An acidic protein surface poses a problem for any binder: its carboxylates are well solvated, and covering them costs energy unless new partners replace the water. The site studied here, on the killer suppression protein HigA from Hyphomicrobiales, set such groups beside nonpolar side chains, across helices and neighbouring loops. The binder was a nanobody. All structures and effects described here came from modelling, and none was checked by experiment.

Target sequence: MELAFETFELRSICERRRAATAAIGQAAARELEQRLADLVASDDVEMLSTLFPGEILDRTPTERSIRLQAGYDIIFCASHVKTPKLPCGATDWANVSRIRITGIEPVHG

Starting nanobody: DVQLVESGGGLVQPGGSLRLSCAASESLSPSKAMAWYRQGPGEQRELVAVIFTLDTIGYADSVKGRFTISRDNAKNMVYLLMSNLRPEDTAVYYCNRSSKGPWGQGTQVTVSS

Here is the predicted structure of the unmutated complex.
């Protein structure tokens, strides 16, 4: 799966361990690195969703998140030139092979 | 273009063990995940186990603790060691990199008294 990043800052956090640690702490940075490697290794999001139930969450019809145990959500959307869609207009995740990281947010609670 | 050939299936008694093998027709990138799926009689194909590039390994709840996935990159092989087999494990087993095929012929595992 191919990854893109909404901003230069998100790219830096996702690609550089020191930047990730500064932004979200060491535990979350390690989890982030591992989950991003798993995404790159996978040909589709459904493999990860099946394997890690409760970690891949639907947020909106077009956005999903990966919930890290260290208390952060990694938010992403499909990043195709023409995004695969279901008849209802929601993203057809089974056919998504390119995603863009759009945010990293602390989990409230 | 990569062809995956499953082998090692057979007939075993409940509580028995089998090791399934997945041979790739060309070198598999060590950065790509590999998975085992199975399809029982009249059932949909389901994910059984996955091995990722950082040794992240996941199992379906139904096989957790009984099945072990591993890979040997030097031999372009992925394995599924199945222990304490149950009749419910009877299925055709497939290896793949994706949930969307193409699928090989698979290897039949039958657990029966």
């Amino acid at each position: 799966m191919e990854l893109a990043f909404e901003t230069f800052e998100l790219r830096s956090i996702c690609e550089r361990r020191r930047a990730a640690t500064a932004a979200i702490g060491q535990a979350a940075a390690r989890e982030l690195e591992q989950r991003l490697a798993d995404l790159v290794a996978s040909d589709d999001v459904e493999m990860l969703s099946t394997l890690f139930p409760g970690e891949i969450l639907d947020r909106t019809p077009t956005e999903r998140s990966i919930r890290l145990q260290a208390g952060y959500d990694i938010i992403f959307c499909a990043s195709h030139v023409k995004t695969p869609k279901l008849p209802c207009g929601a993203t057809d995740w089974a056919n998504v092979s390119r995603i863009r990281i759009t945010g990293i947010e602390p989990v409230h609670g | 273009d990569v062809q995956l050939v499953e082998s090692g299936g057979g007939l075993v008694q409940p509580g028995g063990s089998l090791r399934l093998s997945c041979a790739a027709s060309e070198s598999l990138s060590p950065s790509k995940a590999m998975a085992w799926y199975r399809q029982g009689p009249g059932e949909q194909r389901e994910l059984v186990a996955v091995i990722f590039t950082l040794d992240t390994i996941g199992y379906a709840d139904s096989v957790k603790g009984r099945f072990t996935i591993s890979r040997d990159n030097a031999k372009n092989m992925v394995y599924l060691l199945m222990s304490n087999l149950r009749p419910e494990d009877t299925a055709v087993y497939y290896c793949n990199r994706s949930s969307k095929g193409p699928w090989g012929q698979g290897t039949q595992v039958t657990v029966s008294s």

Residues were numbered sequentially along each chain, without an antibody numbering scheme. At the start, the binder's CDR1 residues K32 and A33 rested on target A41, with A33 making a backbone-to-backbone hydrogen bond. Framework L47 lay against target T50, CDR2 covered a largely nonpolar patch, and CDR3 reached target D44 and A94. Each trial modified the parent, the best design up to that point.

The first trial made T56→I in CDR2, where the threonine hydrogen-bonded to target Q34 and lay against target D38 and F52. Predicted affinity was much lower, and no reliable binding geometry emerged. Isoleucine keeps the branched shape but lacks the hydroxyl, so the lost hydrogen bond was a plausible cause.

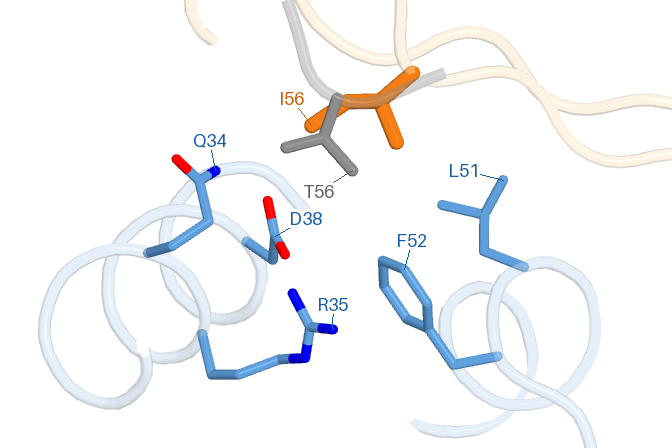
T56→I near target Q34, D38 and F52, with the old side chain in gray, the new one in orange and target residues in blue. Each close-up shows one of several predicted models, with close polar atoms joined by dashes; the discussion ignores those that don't recur across predictions.

S98→R altered a CDR3 serine that only grazed target D43. Predicted affinity was higher, and this variant became the parent. The arginine lay against D43, while binder L54 lost contact with target Q34. No salt bridge appeared, but a longer, positive side chain probably suited the acidic loop.

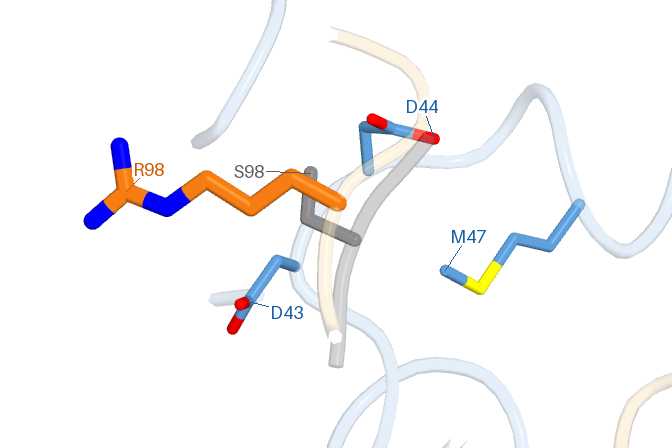
S98→R beside target D43, D44 and M47.

V50→T/T56→I changed two CDR2 residues. Binder V50 sat on target M47 and L51, and T56 now hydrogen-bonded to both Q34 and D38 of the target. The pair gave a much lower predicted affinity and no dependable model of the complex. T56→I had been damaging alone, so the share due to V50→T could not be judged.

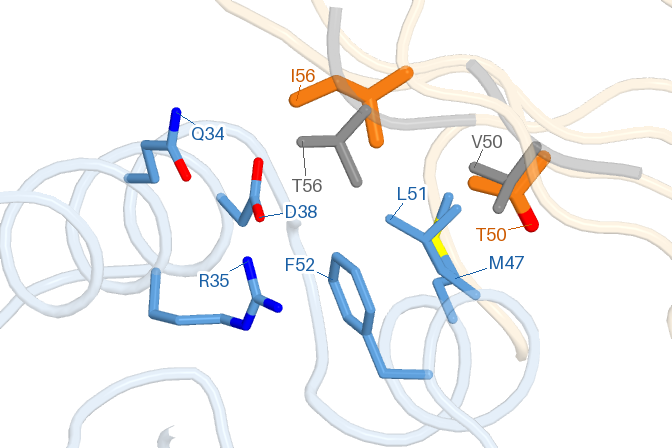
V50→T/T56→I among target Q34, D38, M47, L51 and F52.

T56→Y put an aromatic ring in place of the same threonine, with its bonds to target Q34 and D38. Predicted affinity was far lower, and the binder found no convincing position. Tyrosine carries its hydroxyl much farther from the backbone and presumably could not reproduce those bonds.

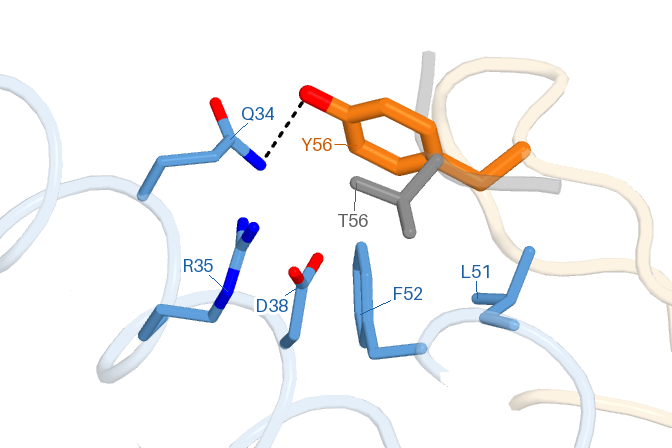
T56→Y near target Q34, D38 and F52.

S31→K/V50→T combined a mutation in CDR1, where the serine brushed target A41, with one at the valine covering target M47 and L51. The result was a much lower predicted affinity, without a trustworthy pose. Both unfavourable double mutants shared V50→T, which cast suspicion on it without isolating it.

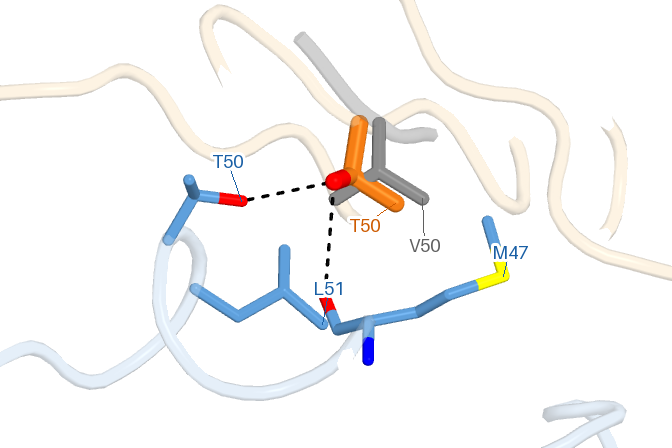
V50→T beside target M47, T50 and L51.

F52→L/S99→R replaced a CDR2 phenylalanine that contacted target D38, M47, L48 and F52, and a CDR3 serine hydrogen-bonded to target D44. Predicted affinity was much higher, and both mutations entered the parent. The binder shifted on the target. Its R99 formed salt bridges with D44 and E46, made a backbone hydrogen bond to D43, and lay against A94 while bonding to that residue's backbone. Binder L52 settled on target A41, V50 gained target T50, and T56 lost its bonds to target Q34 and D38. Charge pairing offered an attractive explanation, but the smaller leucine may have permitted the shift, and neither mutation was made alone.

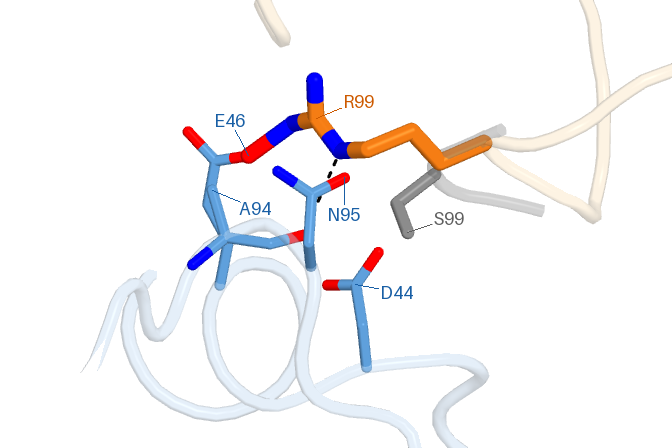
S99→R near target D44, E46 and A94, with the old binder superimposed on the new pose.

V50→T/T56→I was then tried in this geometry, where binder V50 contacted target M47, T50 and L51, and T56 leaned only on target F52. Predicted affinity was much lower. The threonine at position 50 kept target M47 and L51 but lost target T50, while the isoleucine and binder L52 both picked up L51. These added nonpolar contacts evidently did not offset the cost, perhaps that of a hydroxyl on a hydrophobic patch.

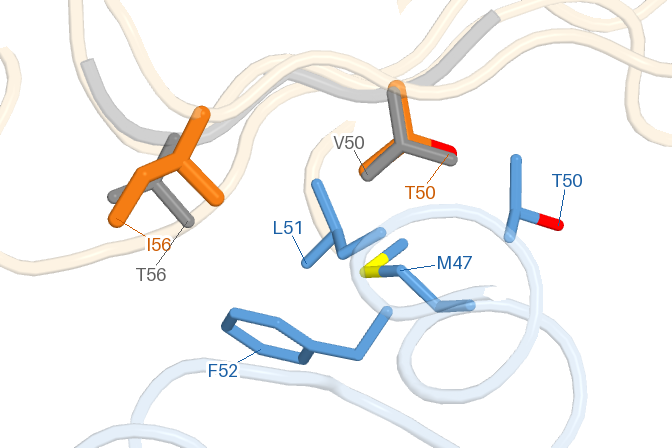
V50→T/T56→I against target M47, T50, L51 and F52.

G58→D added a side chain to a CDR2 glycine in marginal contact with target T50 and L51. The variant had a far lower predicted affinity and no well-defined complex. There may have been too little room, and the target's acidity may also have disfavoured another carboxylate.

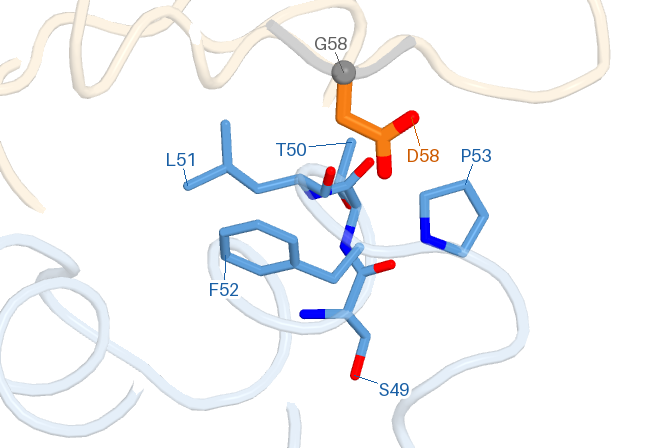
G58→D near target T50 and L51, with the variant superimposed on the earlier design's pose.

V50→T was next made alone, at the valine resting on target M47, T50 and L51. Predicted affinity was again much lower. The threonine lost contact with target T50, and binder R99 lost its backbone bond to D43 and its salt bridge with D44. Valine and threonine are nearly the same shape, so polarity was the likely cause: burying a hydroxyl against methionine and leucine strips it of water with little compensation.

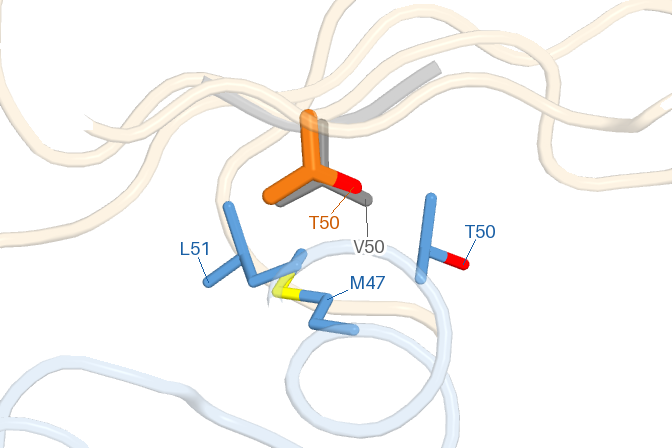
V50→T against target M47, T50 and L51.

T56→I was also repeated alone, on a threonine whose only contact was now target F52. Predicted affinity was essentially unchanged, and the parent was retained. The isoleucine touched both L51 and F52 of the target. The contrast with the first trial suggested that the hydroxyl mattered only while it had partners. It also pointed to V50→T as the costly half of the recent double mutant.

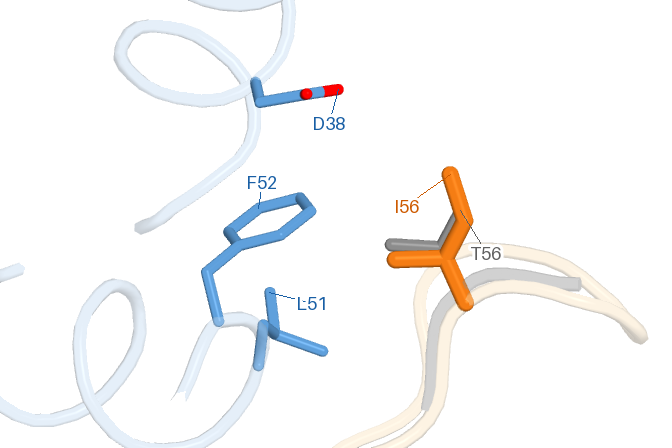
T56→I near target D38, L51 and F52.

S31→K/V50→T returned on this parent, with the serine still grazing target A41 and the valine on the M47, T50 and L51 patch. A much lower predicted affinity followed. The lysine remained peripheral, and the new threonine hydrogen-bonded to target T50. That bond apparently did not repay the loss of a nonpolar side chain, and V50→T was enough to account for the outcome.

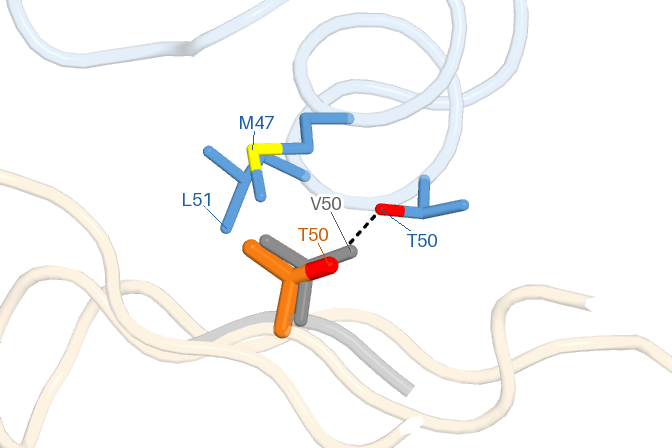
V50→T facing target M47, T50 and L51.

R99→L exchanged the arginine that paired with target D44 and E46 and bonded to D43 and A94. Predicted affinity was far lower. Leucine kept contact with A94 and made a backbone bond to D44, but could form no salt bridges. Binder L47 also lost target E46 and M47, and a new salt bridge from binder R97 to D43 did not make up the deficit. The charged head of arginine, beyond mere bulk, therefore seemed important.

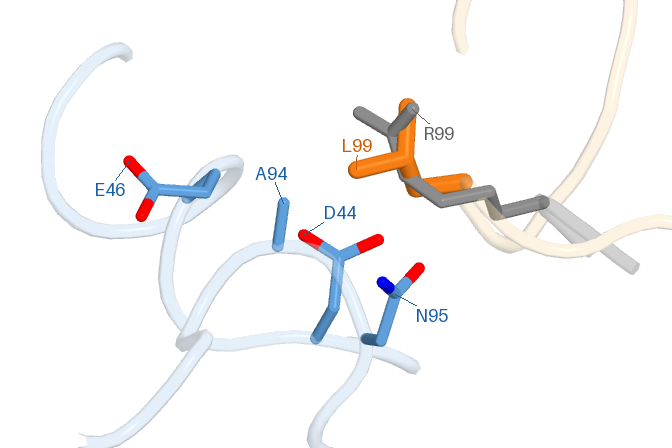
R99→L near target D44, E46 and A94.

G58→A added just a methyl group to the glycine skimming target T50 and L51. Predicted affinity was much lower, with no credible pose. Since alanine is uncharged, repulsion could not be the general explanation here. Tight space, or a backbone conformation favouring glycine, fitted both substitutions better.

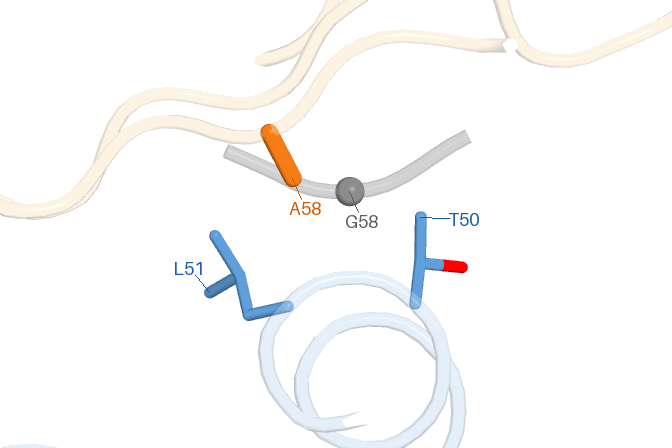
G58→A beside target T50 and L51.

L52→S/R98→G shortened the binder side chains lying on target A41 and D43, respectively. Predicted affinity was lower. The serine touched target L51 instead, and the glycine only skirted D43, D44 and M47. Binder K32 lost its hold on target A41 and the backbone of V40, although binder T53 gained A41. Losing the arginine probably contributed, given its earlier benefit, but the two effects were not separated.

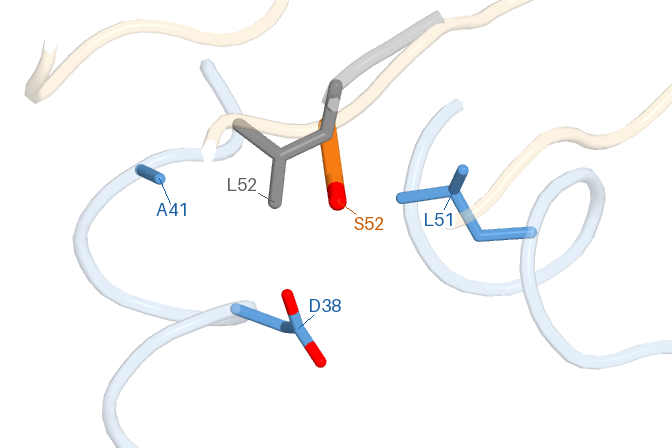
L52→S near target D38, A41 and L51.

L52→F/G58→N restored phenylalanine in place of the leucine on target A41, and replaced the glycine near target T50 and L51. Predicted affinity was much lower, and the binder could not be placed with confidence. The result matched the other substitutions of G58, so it said little about phenylalanine.

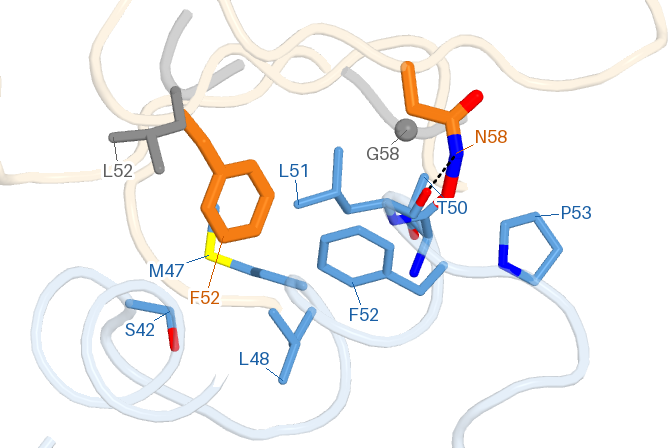
L52→F/G58→N near target M47, L48, T50, L51 and F52.

I57→W/R99→I changed a CDR2 isoleucine that scarcely reached target L51, together with the arginine bridging target D44 and E46. This pair had a far lower predicted affinity. The tryptophan stayed at the margin, while the new isoleucine merely lay against D44. As with leucine, the missing salt bridges were the likely cause, though a cost from tryptophan was not excluded.

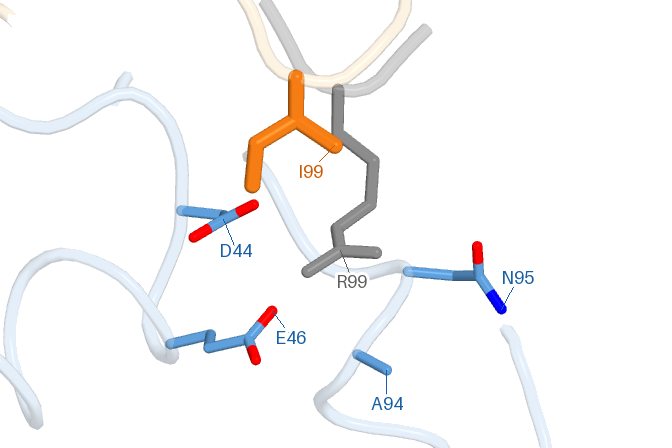
R99→I near target D44, E46 and A94.

I57→N/K100→R altered the same marginal isoleucine near target L51 and a CDR3 lysine that by then had no stable target contact. Predicted affinity was higher, and both mutations were kept. The asparagine still only grazed L51, the arginine brushed target H80 and S97, and binder R99 lost its backbone bond to D43. These contacts did not explain the gain, which could not be assigned to either mutation.

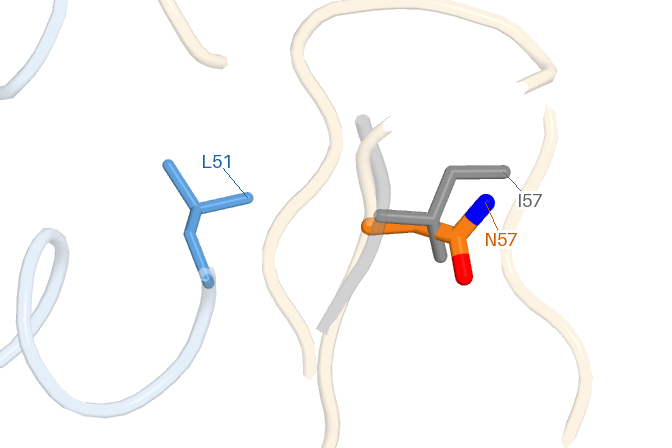
I57→N beside target L51.

That variant was the best overall. It carried F52→L/I57→N/S98→R/S99→R/K100→R, with a confidently modelled interface and a much higher predicted affinity than the starting nanobody.

Final nanobody: DVQLVESGGGLVQPGGSLRLSCAASESLSPSKAMAWYRQGPGEQRELVAVILTLDTNGYADSVKGRFTISRDNAKNMVYLLMSNLRPEDTAVYYCNRRRRGPWGQGTQVTVSS

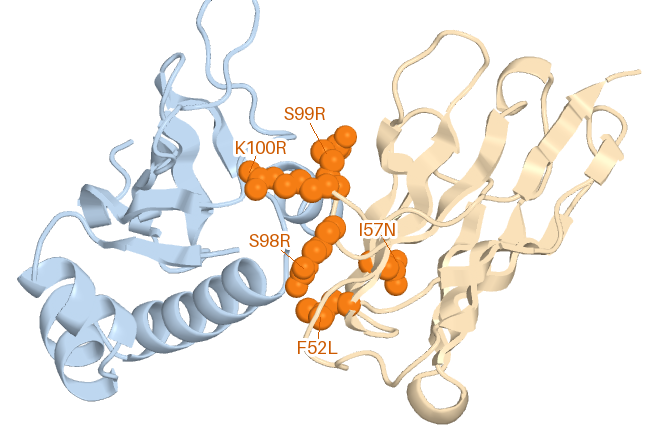
The final complex, with the target in pale blue, the binder in pale orange and side chains that differ from the start as orange spheres.

The predictions favoured a binder that met the acidic and nonpolar parts of this site with different chemistry. In CDR3, they favoured arginine at position 98 against target D43, and at position 99, where it finally paired with target E46 and bonded to the backbone of A94. Binder V50 and L47 supplied nonpolar cover for the helical patch around target M47, T50 and L51. Binder K32, A33 and L52 gathered around target A41, with hydrogen bonds from K32 and A33 to the target backbone at V40 and A41. Position 56, on target F52, accepted threonine or isoleucine only after the pose had shifted, and the merits of N57 and R100 remained unresolved. The models argued against a polar threonine at binder position 50, an aliphatic residue at 99, and replacing G58, even with alanine.